Engineer: The target is the bacterial small ribosomal subunit protein bS18: MPVKSHSNVQTKQCYFCTANTKQIDYKDSEILRNFLNPQSKILPKRRTGLCATHQRMLSRSVKRARVMGFVPFTTR

The starting design is an 86-residue minibinder: PMSRQELKEFIARIFMRLLDDLAEEGEFDEEDIEDIARIGAEVIREMAAEGLGGLSDEELEREFRRRFERLVREYRRRLRRRRNNQ

Backbone model:
């Protein structure tokens, strides 16, 4: 029987709530990359630990970053 | 007058709204929206390179909307051709 992989039950805190972020900077590719898989796909909300509001903001920021050339479009 | 970078950012805002609207219509799945986004990013770079700095905001938005509509029409035609080529 598999057990939880962590030592206790922890709710991931929303990174951007903890930082009191009002806007996500699409030019900051280092921060955005933390929320992408190796194929540059946006990780699902359960993986990011972000609240619903910031997950939507992240999605918008990543898509804008792709358009502006700061983050690659998904790899093939 | 807008710099080239400001022009790209202005058009990108319009583009992101048009993509959101298109995605909500439900005609295209996420993979198709990603392809359309990739093509549209090329259109933005082309418009910035064309030196359209003399156009007003309204003229720029109108011109981009025309190009966006054309790329979506061409994308639809490509999808229909794939389905018809069996």

How does it sit on the target?

Analyst: The structures and binding outcomes here are all predicted by a model, not measured. Two binder helices form the interface. On helix 1, K8 rests against target M68, F15 against target V67, and M16 against target K63 and R64, while E9 hydrogen bonds to target Y26 and pairs with target K27. On helix 2, E34, R38 and A41 gather around target F73, with A41 also reaching V67. Binder E34 adds a salt bridge to target R66 and a hydrogen bond to the backbone of target T74.

Engineer: The first round is R13D, on helix 1. What happens?

Analyst: It is expected to enhance affinity, and becomes the working design. The arginine only grazes target R64, a like charge, whereas aspartate forms a salt bridge with it. Turning repulsion into attraction probably explains the gain. Binder A37 also settles against target F73.

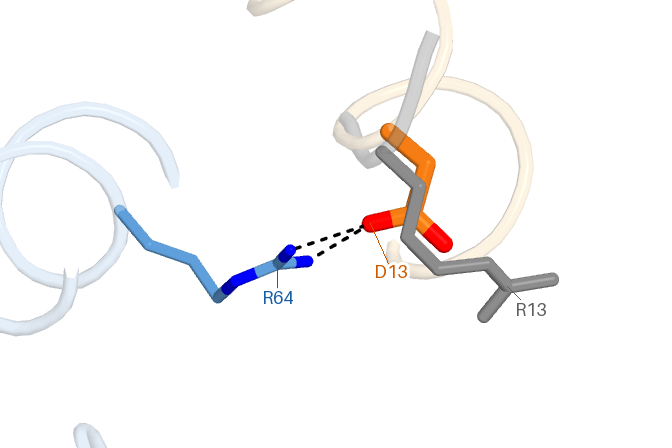
R13D beside target R64, with the old side chain in gray, the new one in orange and the target in blue. Dashes in these pictures mark polar contacts in a single prediction; the text counts only contacts that most of the models share.

Engineer: What about I44M, on helix 2?

Analyst: Affinity is expected to rise, so the mutation stays. Isoleucine hardly reaches target V67, while the longer, flexible methionine packs against it. That hydrophobic contact seems to outweigh the loss of binder A41's contact with the same valine.

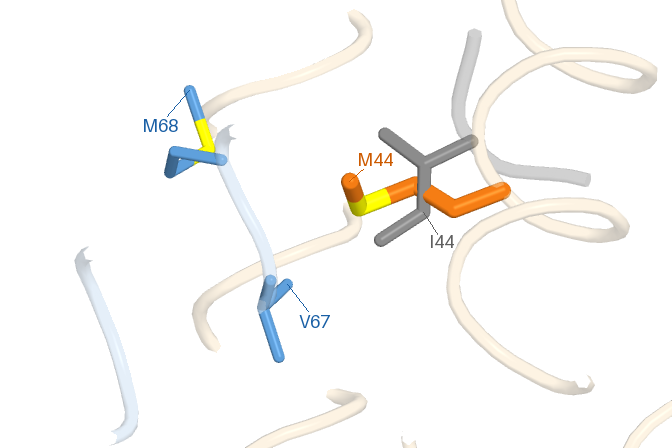
I44M with target V67 and M68.

Engineer: And Q5R/D13E, both on helix 1?

Analyst: The pair is expected to reduce affinity and is dropped. Binder position 5 trades a glancing contact with target M68 for equally faint ones with target K27 and F70. Binder E13 bridges to both target R60 and R64, and E9 gains packing against target Y26, so the contacts do not explain the loss.

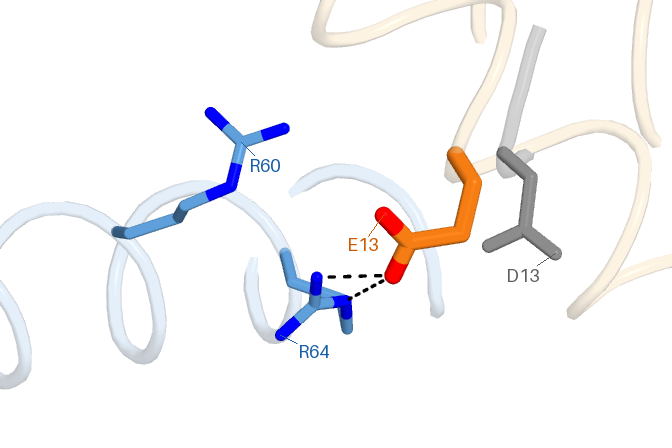
D13E with target R60 and R64.

Engineer: How does E34N/Y75T fare, on helices 2 and 3?

Analyst: It is predicted to enhance affinity, and both mutations carry forward. Asparagine gives up the glutamate's packing and its salt bridge to target R66, but keeps the hydrogen bonds to target T74, including its backbone. Binder position 75 loses a faint touch on target R76. The contacts offer no clear reason for the gain, and this round cannot separate the mutations.

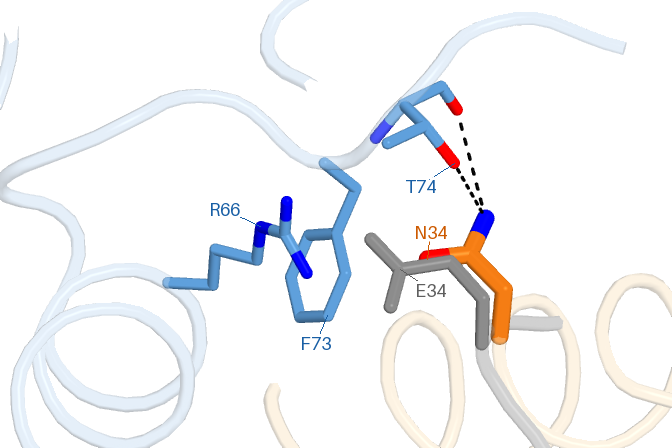
E34N with target R66, F73 and T74.

Engineer: What does D35Y do on helix 2?

Analyst: Reduced affinity is expected, so D35 stays. The aspartate forms a salt bridge with target R76, while tyrosine finds no lasting partner. Losing that charge pair is the likely cost.

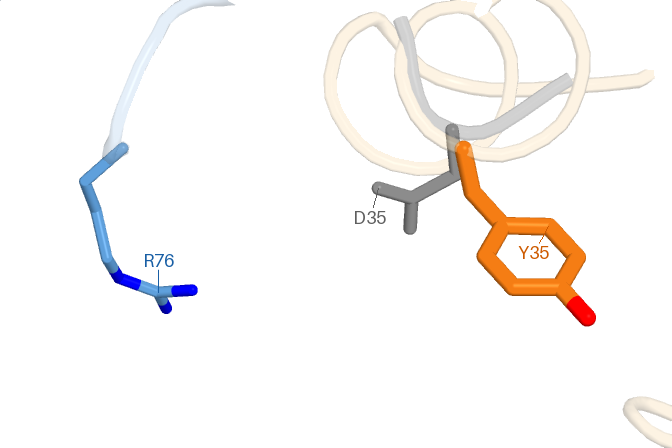
D35Y with target R76.

Engineer: And F15R/E31K, across helices 1 and 2?

Analyst: That is expected to reduce affinity sharply, and is rejected. In the working design, F15 lies against target V67, and E31 both packs and pairs with target R76. The variant has no reliable placement. Putting charge against a valine and lysine beside an arginine could each be harmful.

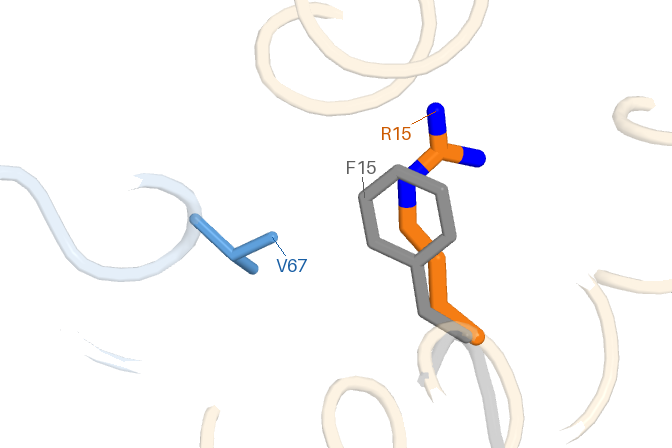
F15R near target V67, with the variant laid onto the earlier design's pose.

Engineer: What comes of M16Y/N34V, on the same helices?

Analyst: A large drop in affinity is predicted, and neither is kept. Binder M16 lies along target R60, K63 and R64, and N34 hydrogen bonds to target T74. The variant's position is uncertain, but a rigid ring may fit those long side chains poorly, and valine's side chain cannot hydrogen bond.

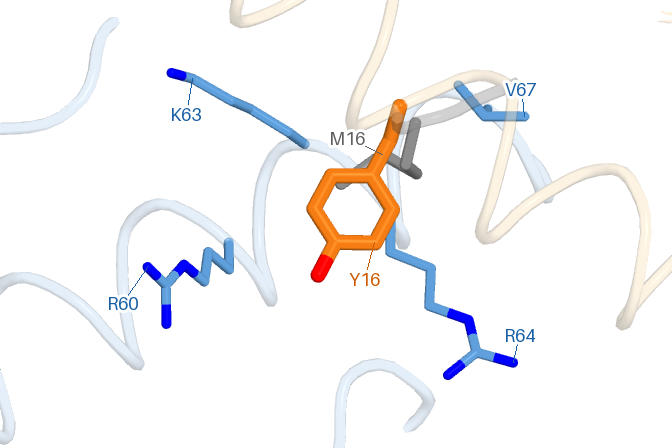
M16Y with target R60, K63, R64 and V67.

Engineer: T75Y puts the tyrosine back on helix 3. What follows?

Analyst: Affinity is expected to stay about the same, so the working design keeps T75. Tyrosine hydrogen bonds to target R76 where threonine has no stable contact, apparently to little effect. This suggests E34N drove the gain from E34N/Y75T.

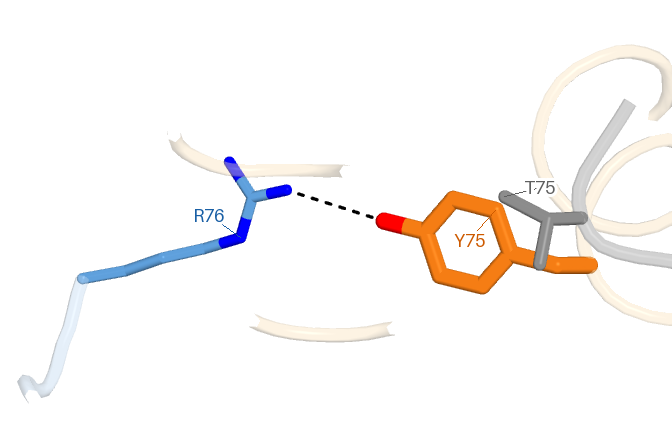
T75Y with target R76.

Engineer: How about E9Q/D13Q, on helix 1?

Analyst: Together they are expected to reduce affinity, and both acids stay. Binder Q9 only brushes target Y26 and M68, losing the hydrogen bond to Y26 and the salt bridge to target K27. Binder Q13 loses the bridge to target R64. This basic patch seems to prefer negative charge to neutral amides.

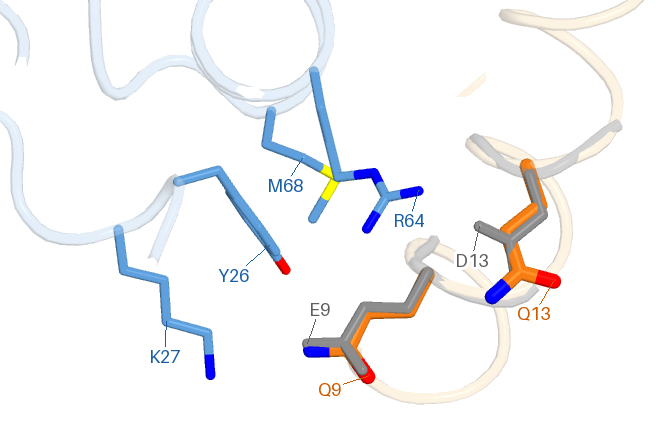
E9Q/D13Q with target Y26, K27, R64 and M68.

Engineer: And F15Y/R38Y, on helices 1 and 2?

Analyst: Predicted affinity falls steeply, so the pair is set aside. Binder position 15 still meets target V67, and position 38 still meets target F73, leaving the drop unexplained. A buried hydroxyl or an awkward ring is possible, but neither is established.

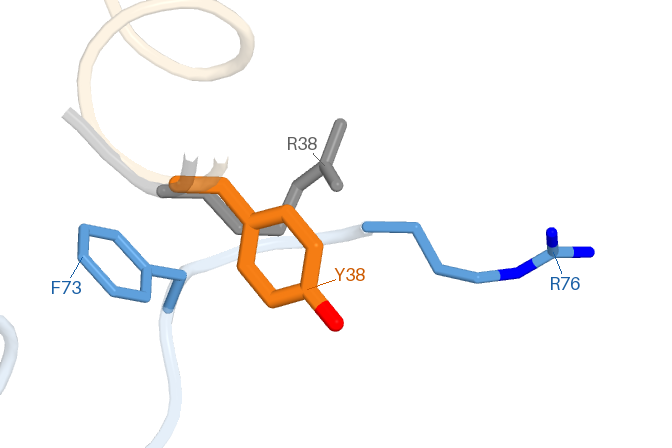
R38Y with target F73 and R76.

Engineer: What does D32E change on helix 2?

Analyst: It is expected to leave affinity essentially unchanged, and D32 remains. The aspartate's salt bridge to target R76 disappears with nothing in its place. It may be dispensable because binder E31 and D35 already pair with that arginine.

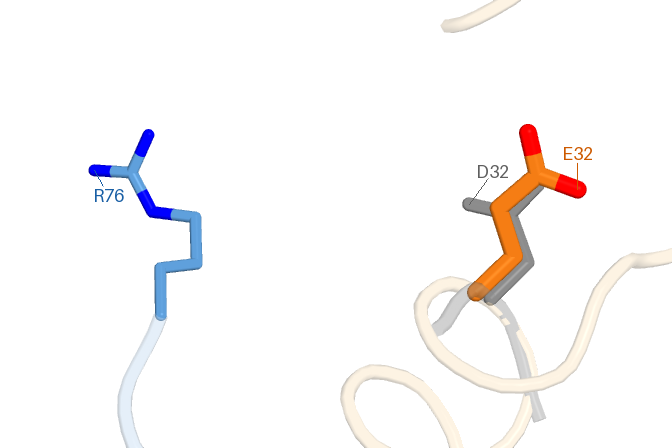
D32E with target R76.

Engineer: And D13E/E31D, swapping acids on helices 1 and 2?

Analyst: The swap is expected to reduce affinity and is not adopted. Binder position 13 still pairs with target R64, position 31 still packs and pairs with target R76, and M16 gains contact with target V67. Nothing there explains the loss. Side-chain length may matter, since D13E appears in two losing rounds, though never alone.

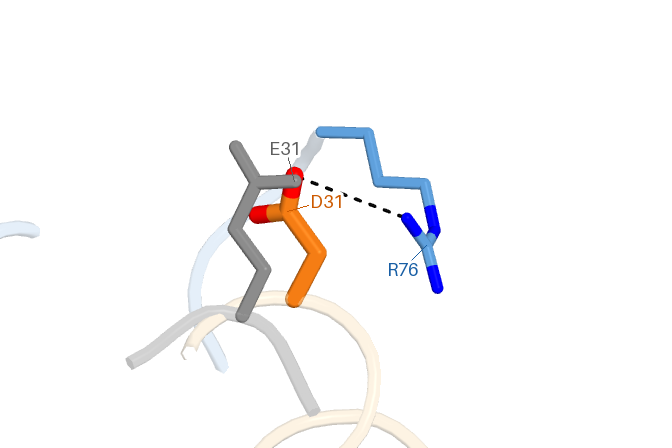
E31D with target R76.

Engineer: What is the outcome for N34L, on helix 2?

Analyst: Lower affinity is expected, so N34 is retained. Leucine only skims target F73 and T74 and loses asparagine's hydrogen bonds to T74. As the two residues are similar in size, the polar group is probably what counts.

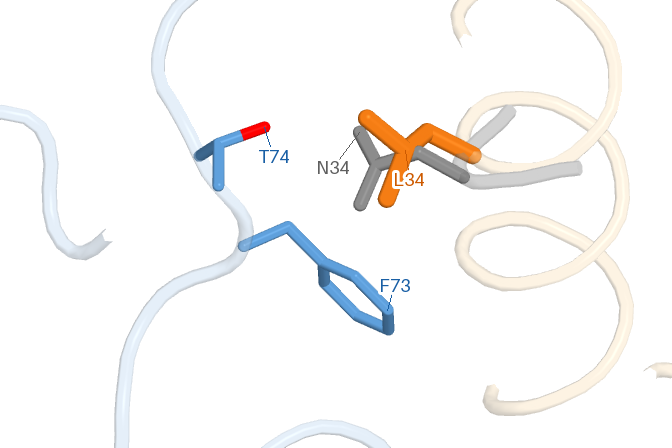
N34L with target F73 and T74.

Engineer: How does A37V/A41V do, further along that helix?

Analyst: It is expected to reduce affinity greatly, and is discarded. Both alanines sit against target F73, and A41 also meets target V67 in the working design. With valines, no dependable binding arrangement emerges. Their branching may crowd a close fit, and valine also suits helices less well.

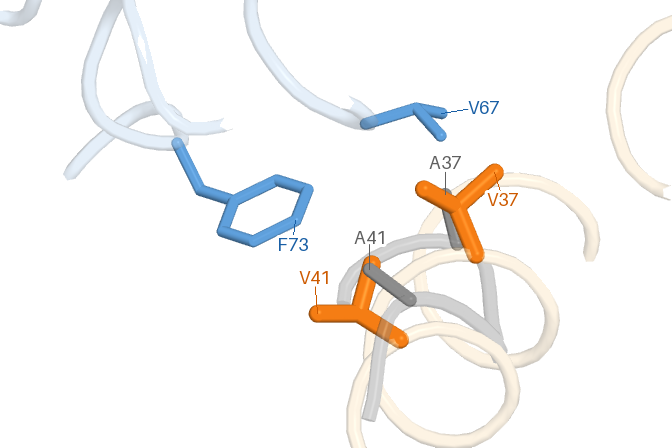
A37V/A41V with target V67 and F73.

Engineer: And R38F/A41F, also on helix 2?

Analyst: A severe loss of affinity is predicted, leaving the working design as it is. Binder R38 and A41 normally flank target F73, but the variant cannot be placed with any certainty. Crowding at position 41 would fit this round and the previous one, although neither isolates it.

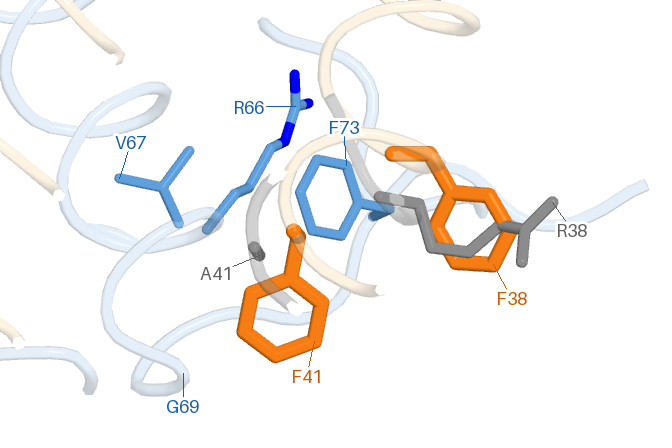
R38F/A41F with target R66, V67, G69 and F73.

Engineer: What about F15L/T75Y, on helices 1 and 3?

Analyst: The pair is expected to enhance affinity, and both are kept. Leucine preserves the contact with target V67, while Y75 adds only a light touch on target R76. Binder N34 now packs against target F73, and M44 against target M68. Since T75Y alone makes little difference, F15L is the likelier cause, perhaps because a smaller hydrophobic side chain lets the helices settle closer.

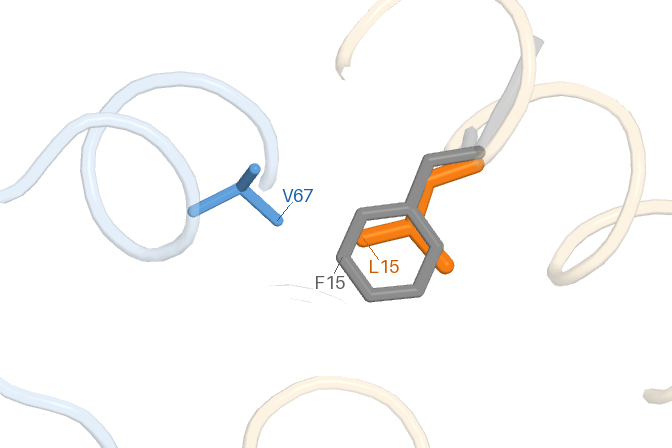
F15L with target V67.

Engineer: Which design comes out best overall?

Analyst: That last one, with far better predicted affinity than the start. It carries R13D/F15L/E34N/I44M, with position 75 back to tyrosine: PMSRQELKEFIADILMRLLDDLAEEGEFDEEDINDIARIGAEVMREMAAEGLGGLSDEELEREFRRRFERLVREYRRRLRRRRNNQ

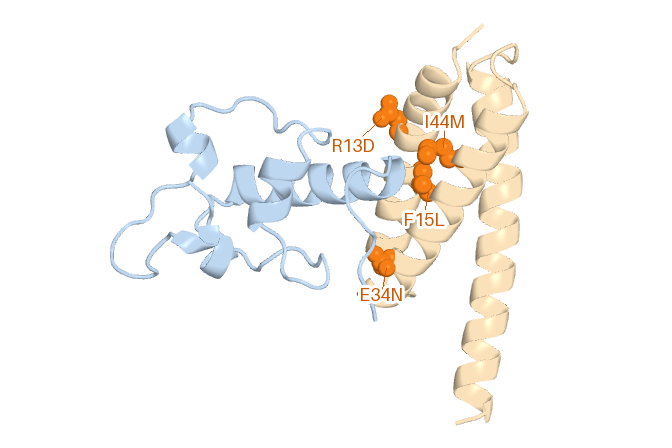
The final complex, with the target in pale blue, the binder in pale orange and side chains that differ from the start as orange spheres.

Engineer: So what does this target want from a binder?

Analyst: The predictions favor a closely fitted hydrophobic center edged with acids. In the center, binder L15 and M44 offer aliphatic side chains to target V67, while K8, A12 and M44 cover target M68. Small A37 and A41, along with R38, surround target F73, and a neutral, polar N34 hydrogen bonds to target T74. At the edges, binder E9, D13 and D20 pair with target K27, R64 and R60 respectively. Binder E31, D32 and D35 share target R76, with D35 appearing to matter more than D32.

The predictions disfavor removing the acid at binder position 35 or making position 34 hydrophobic. On the less direct evidence of paired mutations, they also argue against neutralizing positions 9 and 13, altering the acids at 13 and 31, enlarging the alanines at 37 and 41, adding polarity at 15, or placing aromatic rings at 16 and 38.